# A nanobody against the chaperone NapD

Our target is the chaperone NapD from Rhodospirillales: MPSDDTTGLAPAGELHIASLLLHVRPDRQPTVRAAIAAMPGTELHIEQSGKMVVTVEGPHEGWIADRMTALHLLDGVFSAVMVFHHVDQGEAFVPSEP

Our starting nanobody, numbered sequentially along its chain: EVQLVESGGGVVQPGRSLRLSCAASGFTSDDYVDHWVRQAPGKGLEWIGNILSLGFIQYNPSLKSLVTISRDDSTNTLYLQMNSLRAEDTAIYYCARLVIDYVGGYVPQFDYWGKGTLVTVSS

Predicted complex (target, then binder):
Amino acid sequence: MPSDDTTGLAPAGELHIASLLLHVRPDRQPTVRAAIAAMPGTELHIEQSGKMVVTVEGPHEGWIADRMTALHLLDGVFSAVMVFHHVDQGEAFVPSEP
Amino acid sequence: EVQLVESGGGVVQPGRSLRLSCAASGFTSDDYVDHWVRQAPGKGLEWIGNILSLGFIQYNPSLKSLVTISRDDSTNTLYLQMNSLRAEDTAIYYCARLVIDYVGGYVPQFDYWGKGTLVTVSS
């Protein structure tokens, strides 16, 4: 587990933000919603007719991948697909994207 | 059969506003992500923002104060509103659609791109 923020100082670093489209059993949306609300760094933005838009943020791609796996394993989730991924460098020395 | 067509580009003075359109036709999937992306001369692609089929919108943090993305589902048209344009906003602007297909387990996603519309910001 990363111990970065528990040390009281967060070093300069990347923030990865991923957007996921989940396809869930419509009758499991309340259960999946509750599970998402309990996951750190994970936010539900839209839920409609068995579909959910969820963002996940963390310090690197591996963290994002682990969270995607956790979402996919929730009971009632048919798929959890990353549809967007953005890396925020904290702006200090990041040049324009290539 | 599928098609994305950008329009609305042209020459515009700094400080002005411009709205680009992207007409989508021939698509049958209910699940997709529409993106606006731009490429300045000699530069790489820069992501502007996206709107999911469910209406969730995200922006490049560097641009979010200058742009607004919207979609008219009745006409299958994606819009990019750009305000307070600067010379550095000169670029070819593309719309792109990522189609999500759930058939077959590991479902391949498909990227479709328009041909682009040129925006030149010049005093």

Every structure and outcome here is computed, so better and worse refer to predictions and never to measured binding.

## CDR3 and the neighbouring loops

We begin with Y102P in the binder's CDR3, where the tyrosine rests against the target's H23 and S79. The candidate is predicted to bind worse. It cannot be placed reliably on NapD, so we can only infer that proline gives up an aromatic contact and constrains the loop. The starting design remains our template, the best design so far.

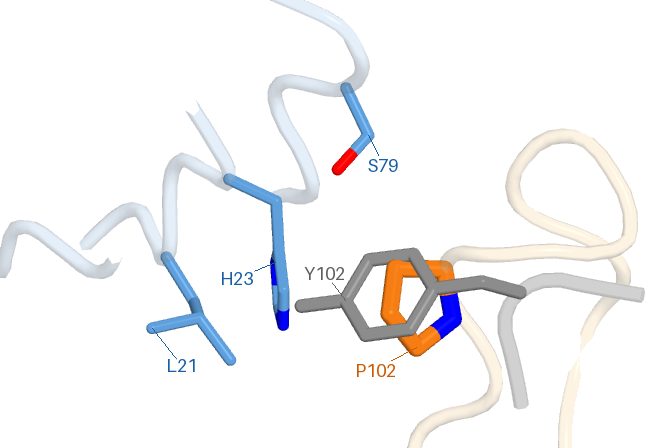
Y102P beside target L21, H23 and S79, with the old side chain gray, the new one orange and target residues blue. Each close-up shows one of several predicted models, with close polar atoms joined by dashes; only those that persist from model to model count as bonds in the text.

Next comes I100F/Y102T, which changes the same tyrosine along with an isoleucine lying on target L21 and V83. Predicted affinity falls, and no dependable pose emerges. Phenylalanine may fit poorly or threonine may be too short; we cannot separate the two.

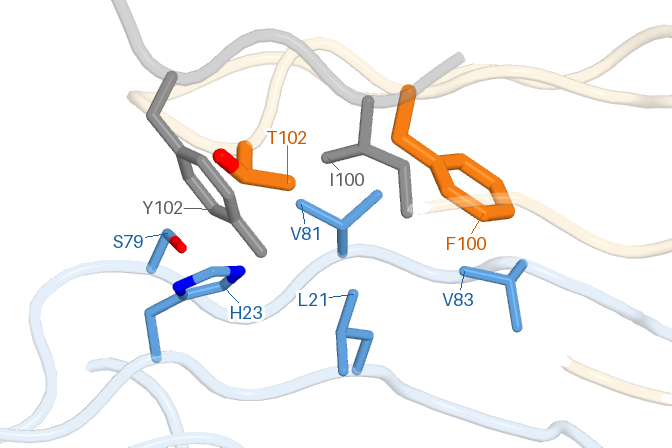
I100F/Y102T near target L21, H23, S79, V81 and V83.

Now take D31V in CDR1. The aspartate touches target L21 and K51, forming a salt bridge with the lysine. The modelled interface deteriorates. The new contacts are uncertain, but valine has no charge to pair with K51, which is a likely cost.

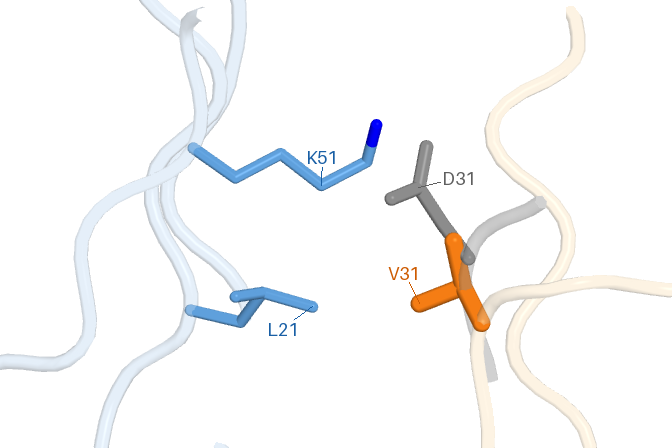
D31V beside target L21 and K51.

G55V/I100N replaces a CDR2 glycine that grazes target I46, plus the isoleucine over target L21 and V83. Predicted affinity falls sharply, leaving no trustworthy pose. Valine could strain a turn that suits glycine, and polar asparagine seems a poor partner for two hydrophobic side chains.

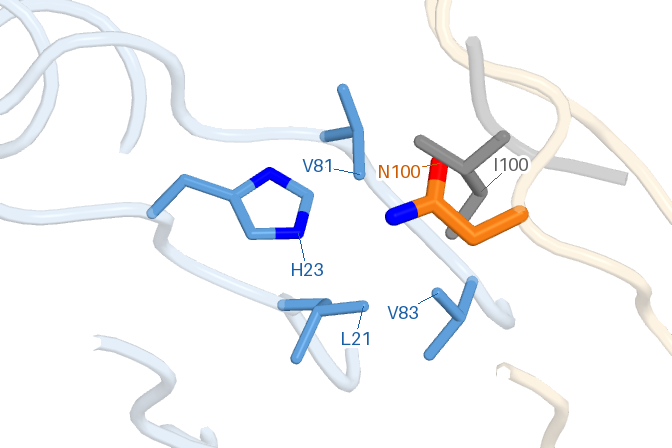
I100N among target L21, H23, V81 and V83.

In D30E/V99D, the original aspartate just brushes target K51, and the valine has no consistent partner on NapD. This pair is expected to reduce affinity. The binder's placement is unresolved, and such sparse original contacts do not explain the loss.

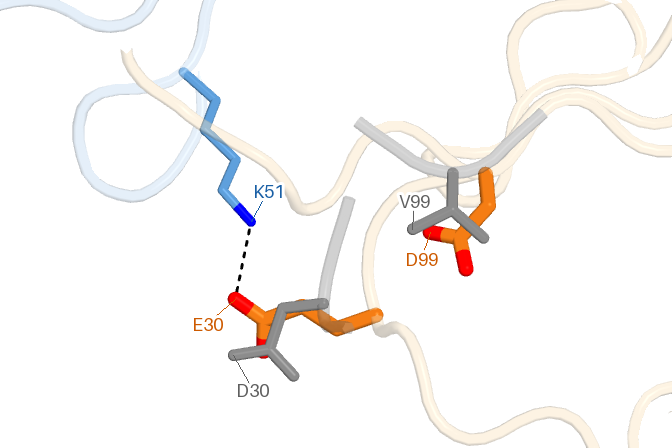
D30E/V99D, shown with target K51.

H35W/I100W brings in two tryptophans, where the histidine lightly touches target F84 and the isoleucine meets target L21 and V83. This candidate is predicted to bind worse, without settling into a clear pose. Either large ring might crowd the interface. Our template is still the starting design.

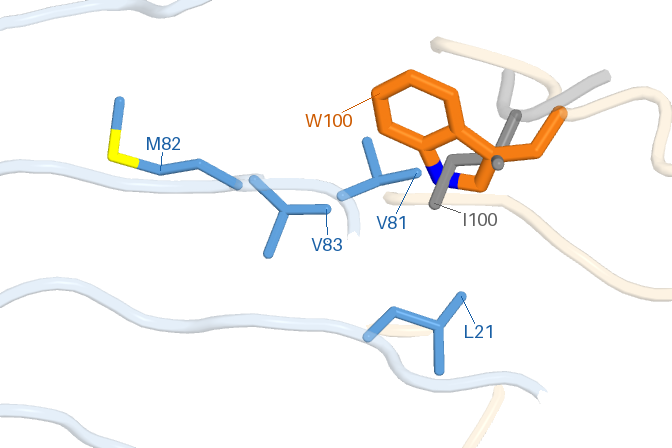
I100W near target L21, V81, M82 and V83.

## The margins of CDR3

Consider P108T, at a proline with no steady hold on the target. The modelled interface improves. Threonine makes no lasting contact either, and binder I100 even loses its contact with target L21, so the contacts do not account for the gain. Perhaps removing proline lets the loop relax. We carry T108 forward in the template.

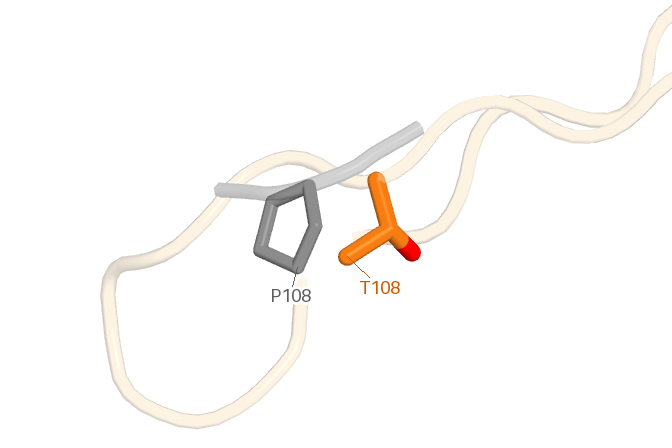
P108T, with no target residue close enough to draw.

On that template, D101L replaces an aspartate that has no regular target contact. Predicted affinity is essentially unchanged. Leucine finds no partner either, which probably explains why swapping a charge for a hydrophobic group matters so little. We keep D101.

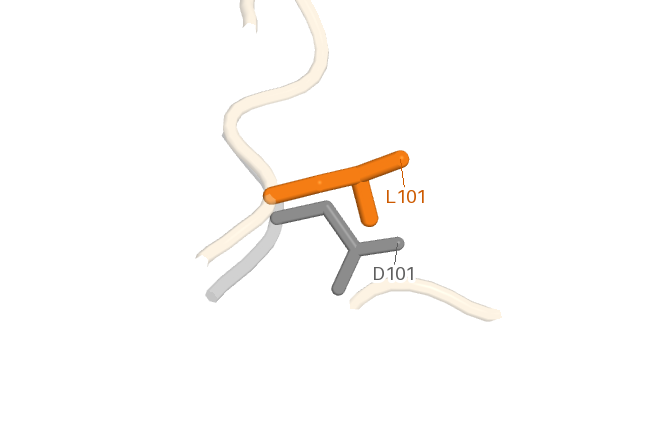
D101L, with no target residue within drawing range.

T108E puts a negative charge in place of our new threonine, which also stands clear of NapD. The modelled interface holds about level. Glutamate likewise forms no stable contact, consistent with the earlier gain coming from the loss of proline. T108 stays.

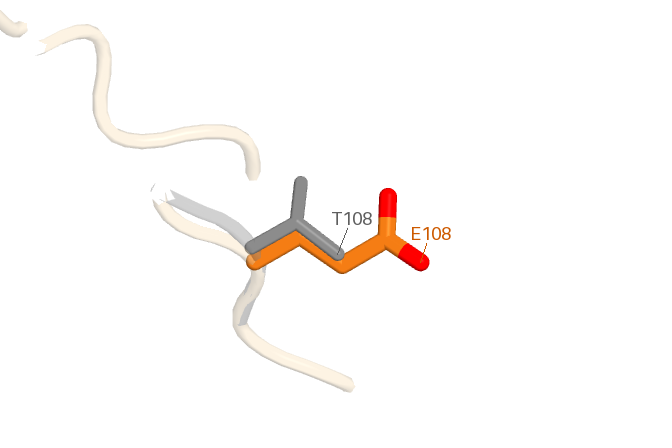
T108E, with no target residue near enough to show.

## Across the target's strands

Back in CDR1, D31Y replaces the aspartate that lies against target L21 and pairs with target K51. The candidate is predicted to bind far worse. We have no reliable pose to inspect, but tyrosine, like valine, cannot supply the salt bridge, and it adds considerable bulk.

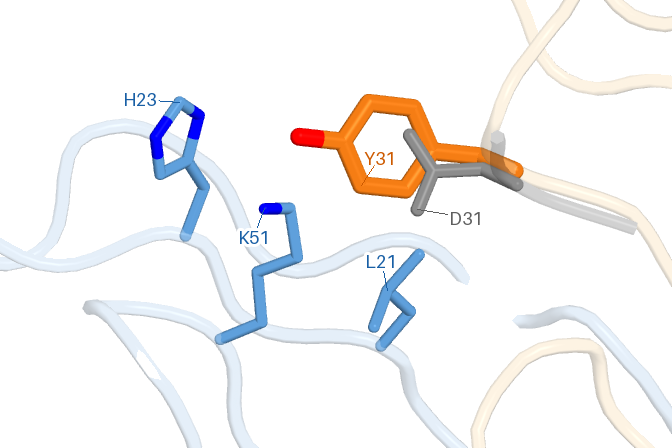
D31Y beside target L21, H23 and K51.

D31E/N50Q lengthens both that salt-bridging aspartate and a CDR2 asparagine that skims target F84, each by one methylene. Predicted affinity falls steeply, and the pose becomes uncertain. Charge alone may be insufficient at position 31 if the reach is off, although N50Q could equally be responsible.

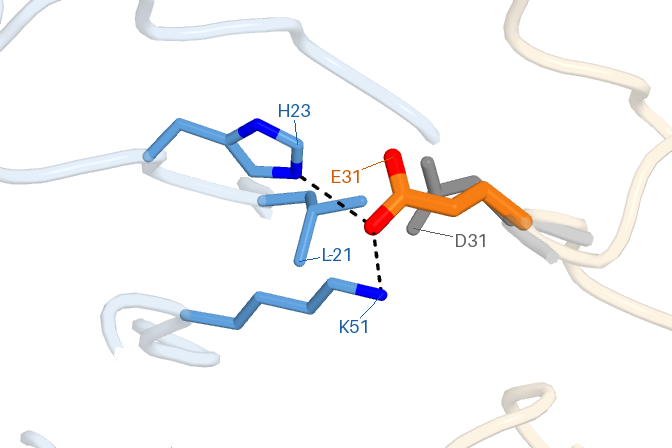
D31E beside target L21, H23 and K51.

At the base of CDR3, L98W replaces a leucine resting on target V83. The modelled interface deteriorates badly. Tryptophan still meets V83, and binder L52 now reaches it too, so lost contacts are not the explanation. The broad, rigid ring may be hard to accommodate.

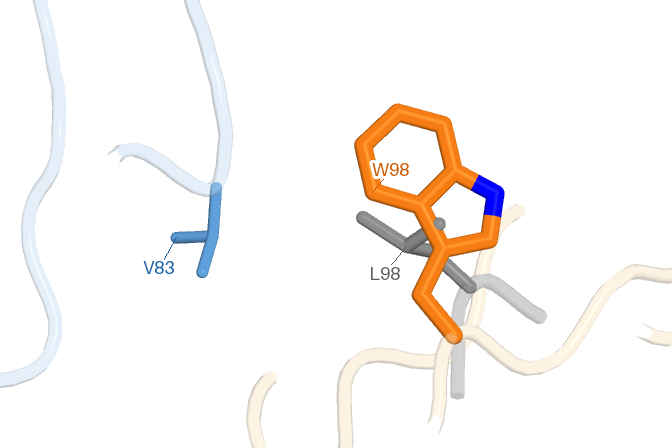
L98W next to target V83.

Turn to F56I in CDR2. This phenylalanine spreads across the target's H45, I46, V53 and T55. The replacement is expected to reduce affinity greatly. No convincing pose remains, and a reasonable inference is that branched isoleucine, though hydrophobic, cannot cover the patch as a flat ring does.

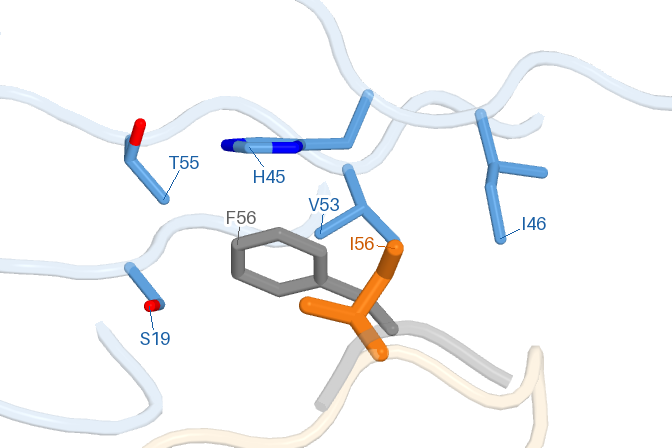
F56I among target S19, H45, I46, V53 and T55.

F56L/Y102W changes that same ring and the tyrosine, which in this template touches target H23. Predicted affinity falls. Leucine keeps target H45 and V53 but loses I46 and T55, while tryptophan reaches target H23, F78 and S79. Elsewhere, binder D31, P61 and I100 gain packing against target K51, H86 and L21 respectively, and binder L54 loses K51. The added contacts apparently fail to offset thinner coverage by CDR2, though neither replacement is isolated. The template still carries only P108T.

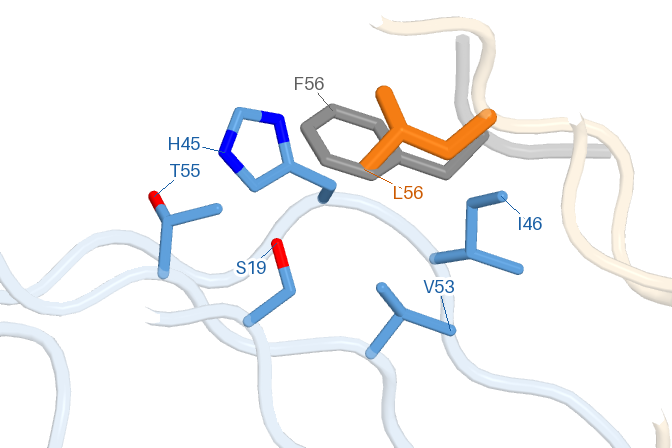
F56L among target S19, H45, I46, V53 and T55.

## The stem and flank of CDR3

Now we have V99D/Q109M. The valine has no persistent target contact, while the glutamine hydrogen-bonds to the backbone of target M82. This candidate is predicted to bind better. Yet D99 finds no partner, and methionine trades the hydrogen bond for a glancing touch on M82, so the contacts leave the gain unexplained. V99D also appeared in an unfavorable pair earlier, and we cannot credit either change alone. Both enter the template.

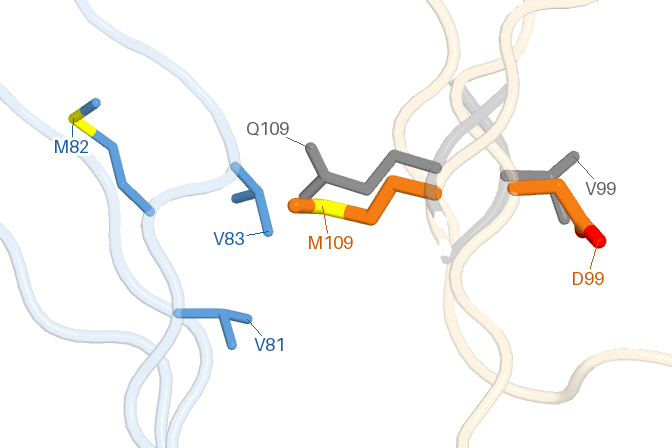
V99D/Q109M, shown with target V81, M82 and V83.

L98R/D111L replaces the leucine on target V83 and an aspartate without a steady target partner. Predicted affinity rises. The binder's R98 hydrogen-bonds to the backbone of the target's terminal proline, P98, and binder L111 nestles against that proline. Framework W47 also gains contact with target F93. Together, the replacements seem to secure NapD's tail, with flexible arginine offering a polar reach that tryptophan lacks. We carry both forward.

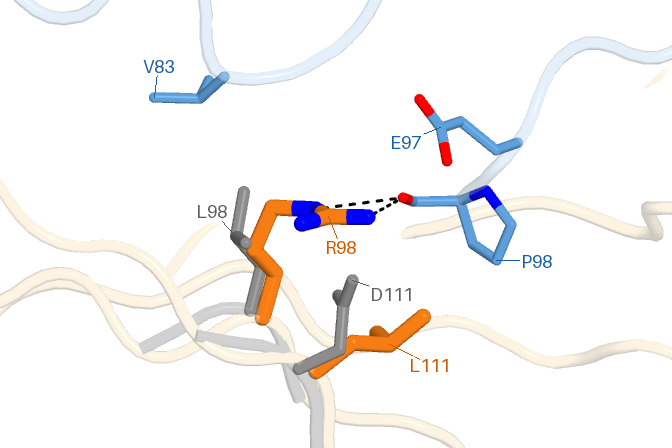
L98R/D111L near target V83, E97 and P98.

V107D/M109L changes two binder residues that both lean on target V81 in the current template. The modelled interface deteriorates severely. Aspartate makes no sustained contact, and leucine only brushes target V81 and M82. Losing hydrophobic cover over V81 is the likely cause, though we cannot divide it between the replacements. We keep the template.

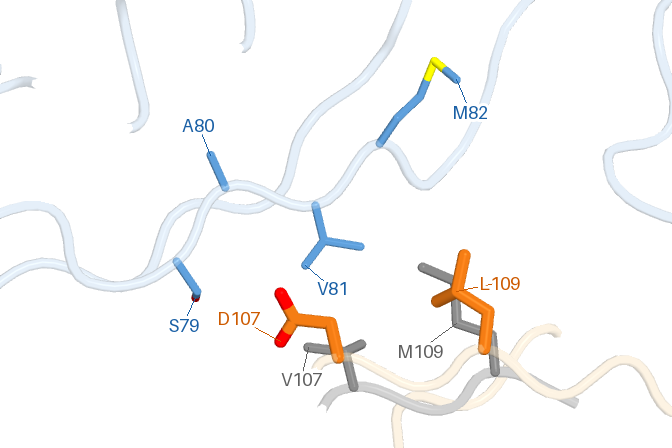
V107D/M109L near target S79, A80, V81 and M82.

## The interface as a whole

Our best design is therefore L98R/V99D/P108T/Q109M/D111L, with every change in CDR3. It is predicted to bind far better than the start, although confidence in its modelled interface is only moderate.

Its sequence is: EVQLVESGGGVVQPGRSLRLSCAASGFTSDDYVDHWVRQAPGKGLEWIGNILSLGFIQYNPSLKSLVTISRDDSTNTLYLQMNSLRAEDTAIYYCARRDIDYVGGYVTMFLYWGKGTLVTVSS

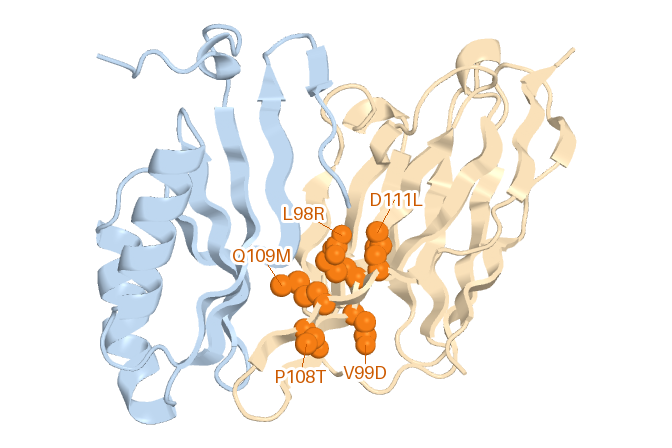
The final complex, with NapD pale blue, the binder pale orange and side chains that differ from the start as orange spheres.

So what does NapD want from a binder? Across its strands, the predictions favor a short acidic residue at binder position 31 to pair with target K51, and an aromatic ring at 56 over target H45, I46, V53 and T55. They favor keeping the binder's aliphatic I100 on target V83, aromatic Y102 on H23, and hydrophobic V107 and M109 on V81, though much of that evidence comes from paired replacements. Binder L52, L54, Q58 and W47 also make contacts, but no candidate varies them.

At the target's tail, the predictions favor a long hydrogen-bond donor at binder position 98 together with a hydrophobic residue at 111, both engaging target P98. Within CDR3, they prefer threonine or glutamate to proline at 108. They disfavor losing the salt bridge at 31, trading the ring at 56 for a branched side chain, placing tryptophan at 98 or proline at 102, and combinations that put polar residues against target V81 or V83.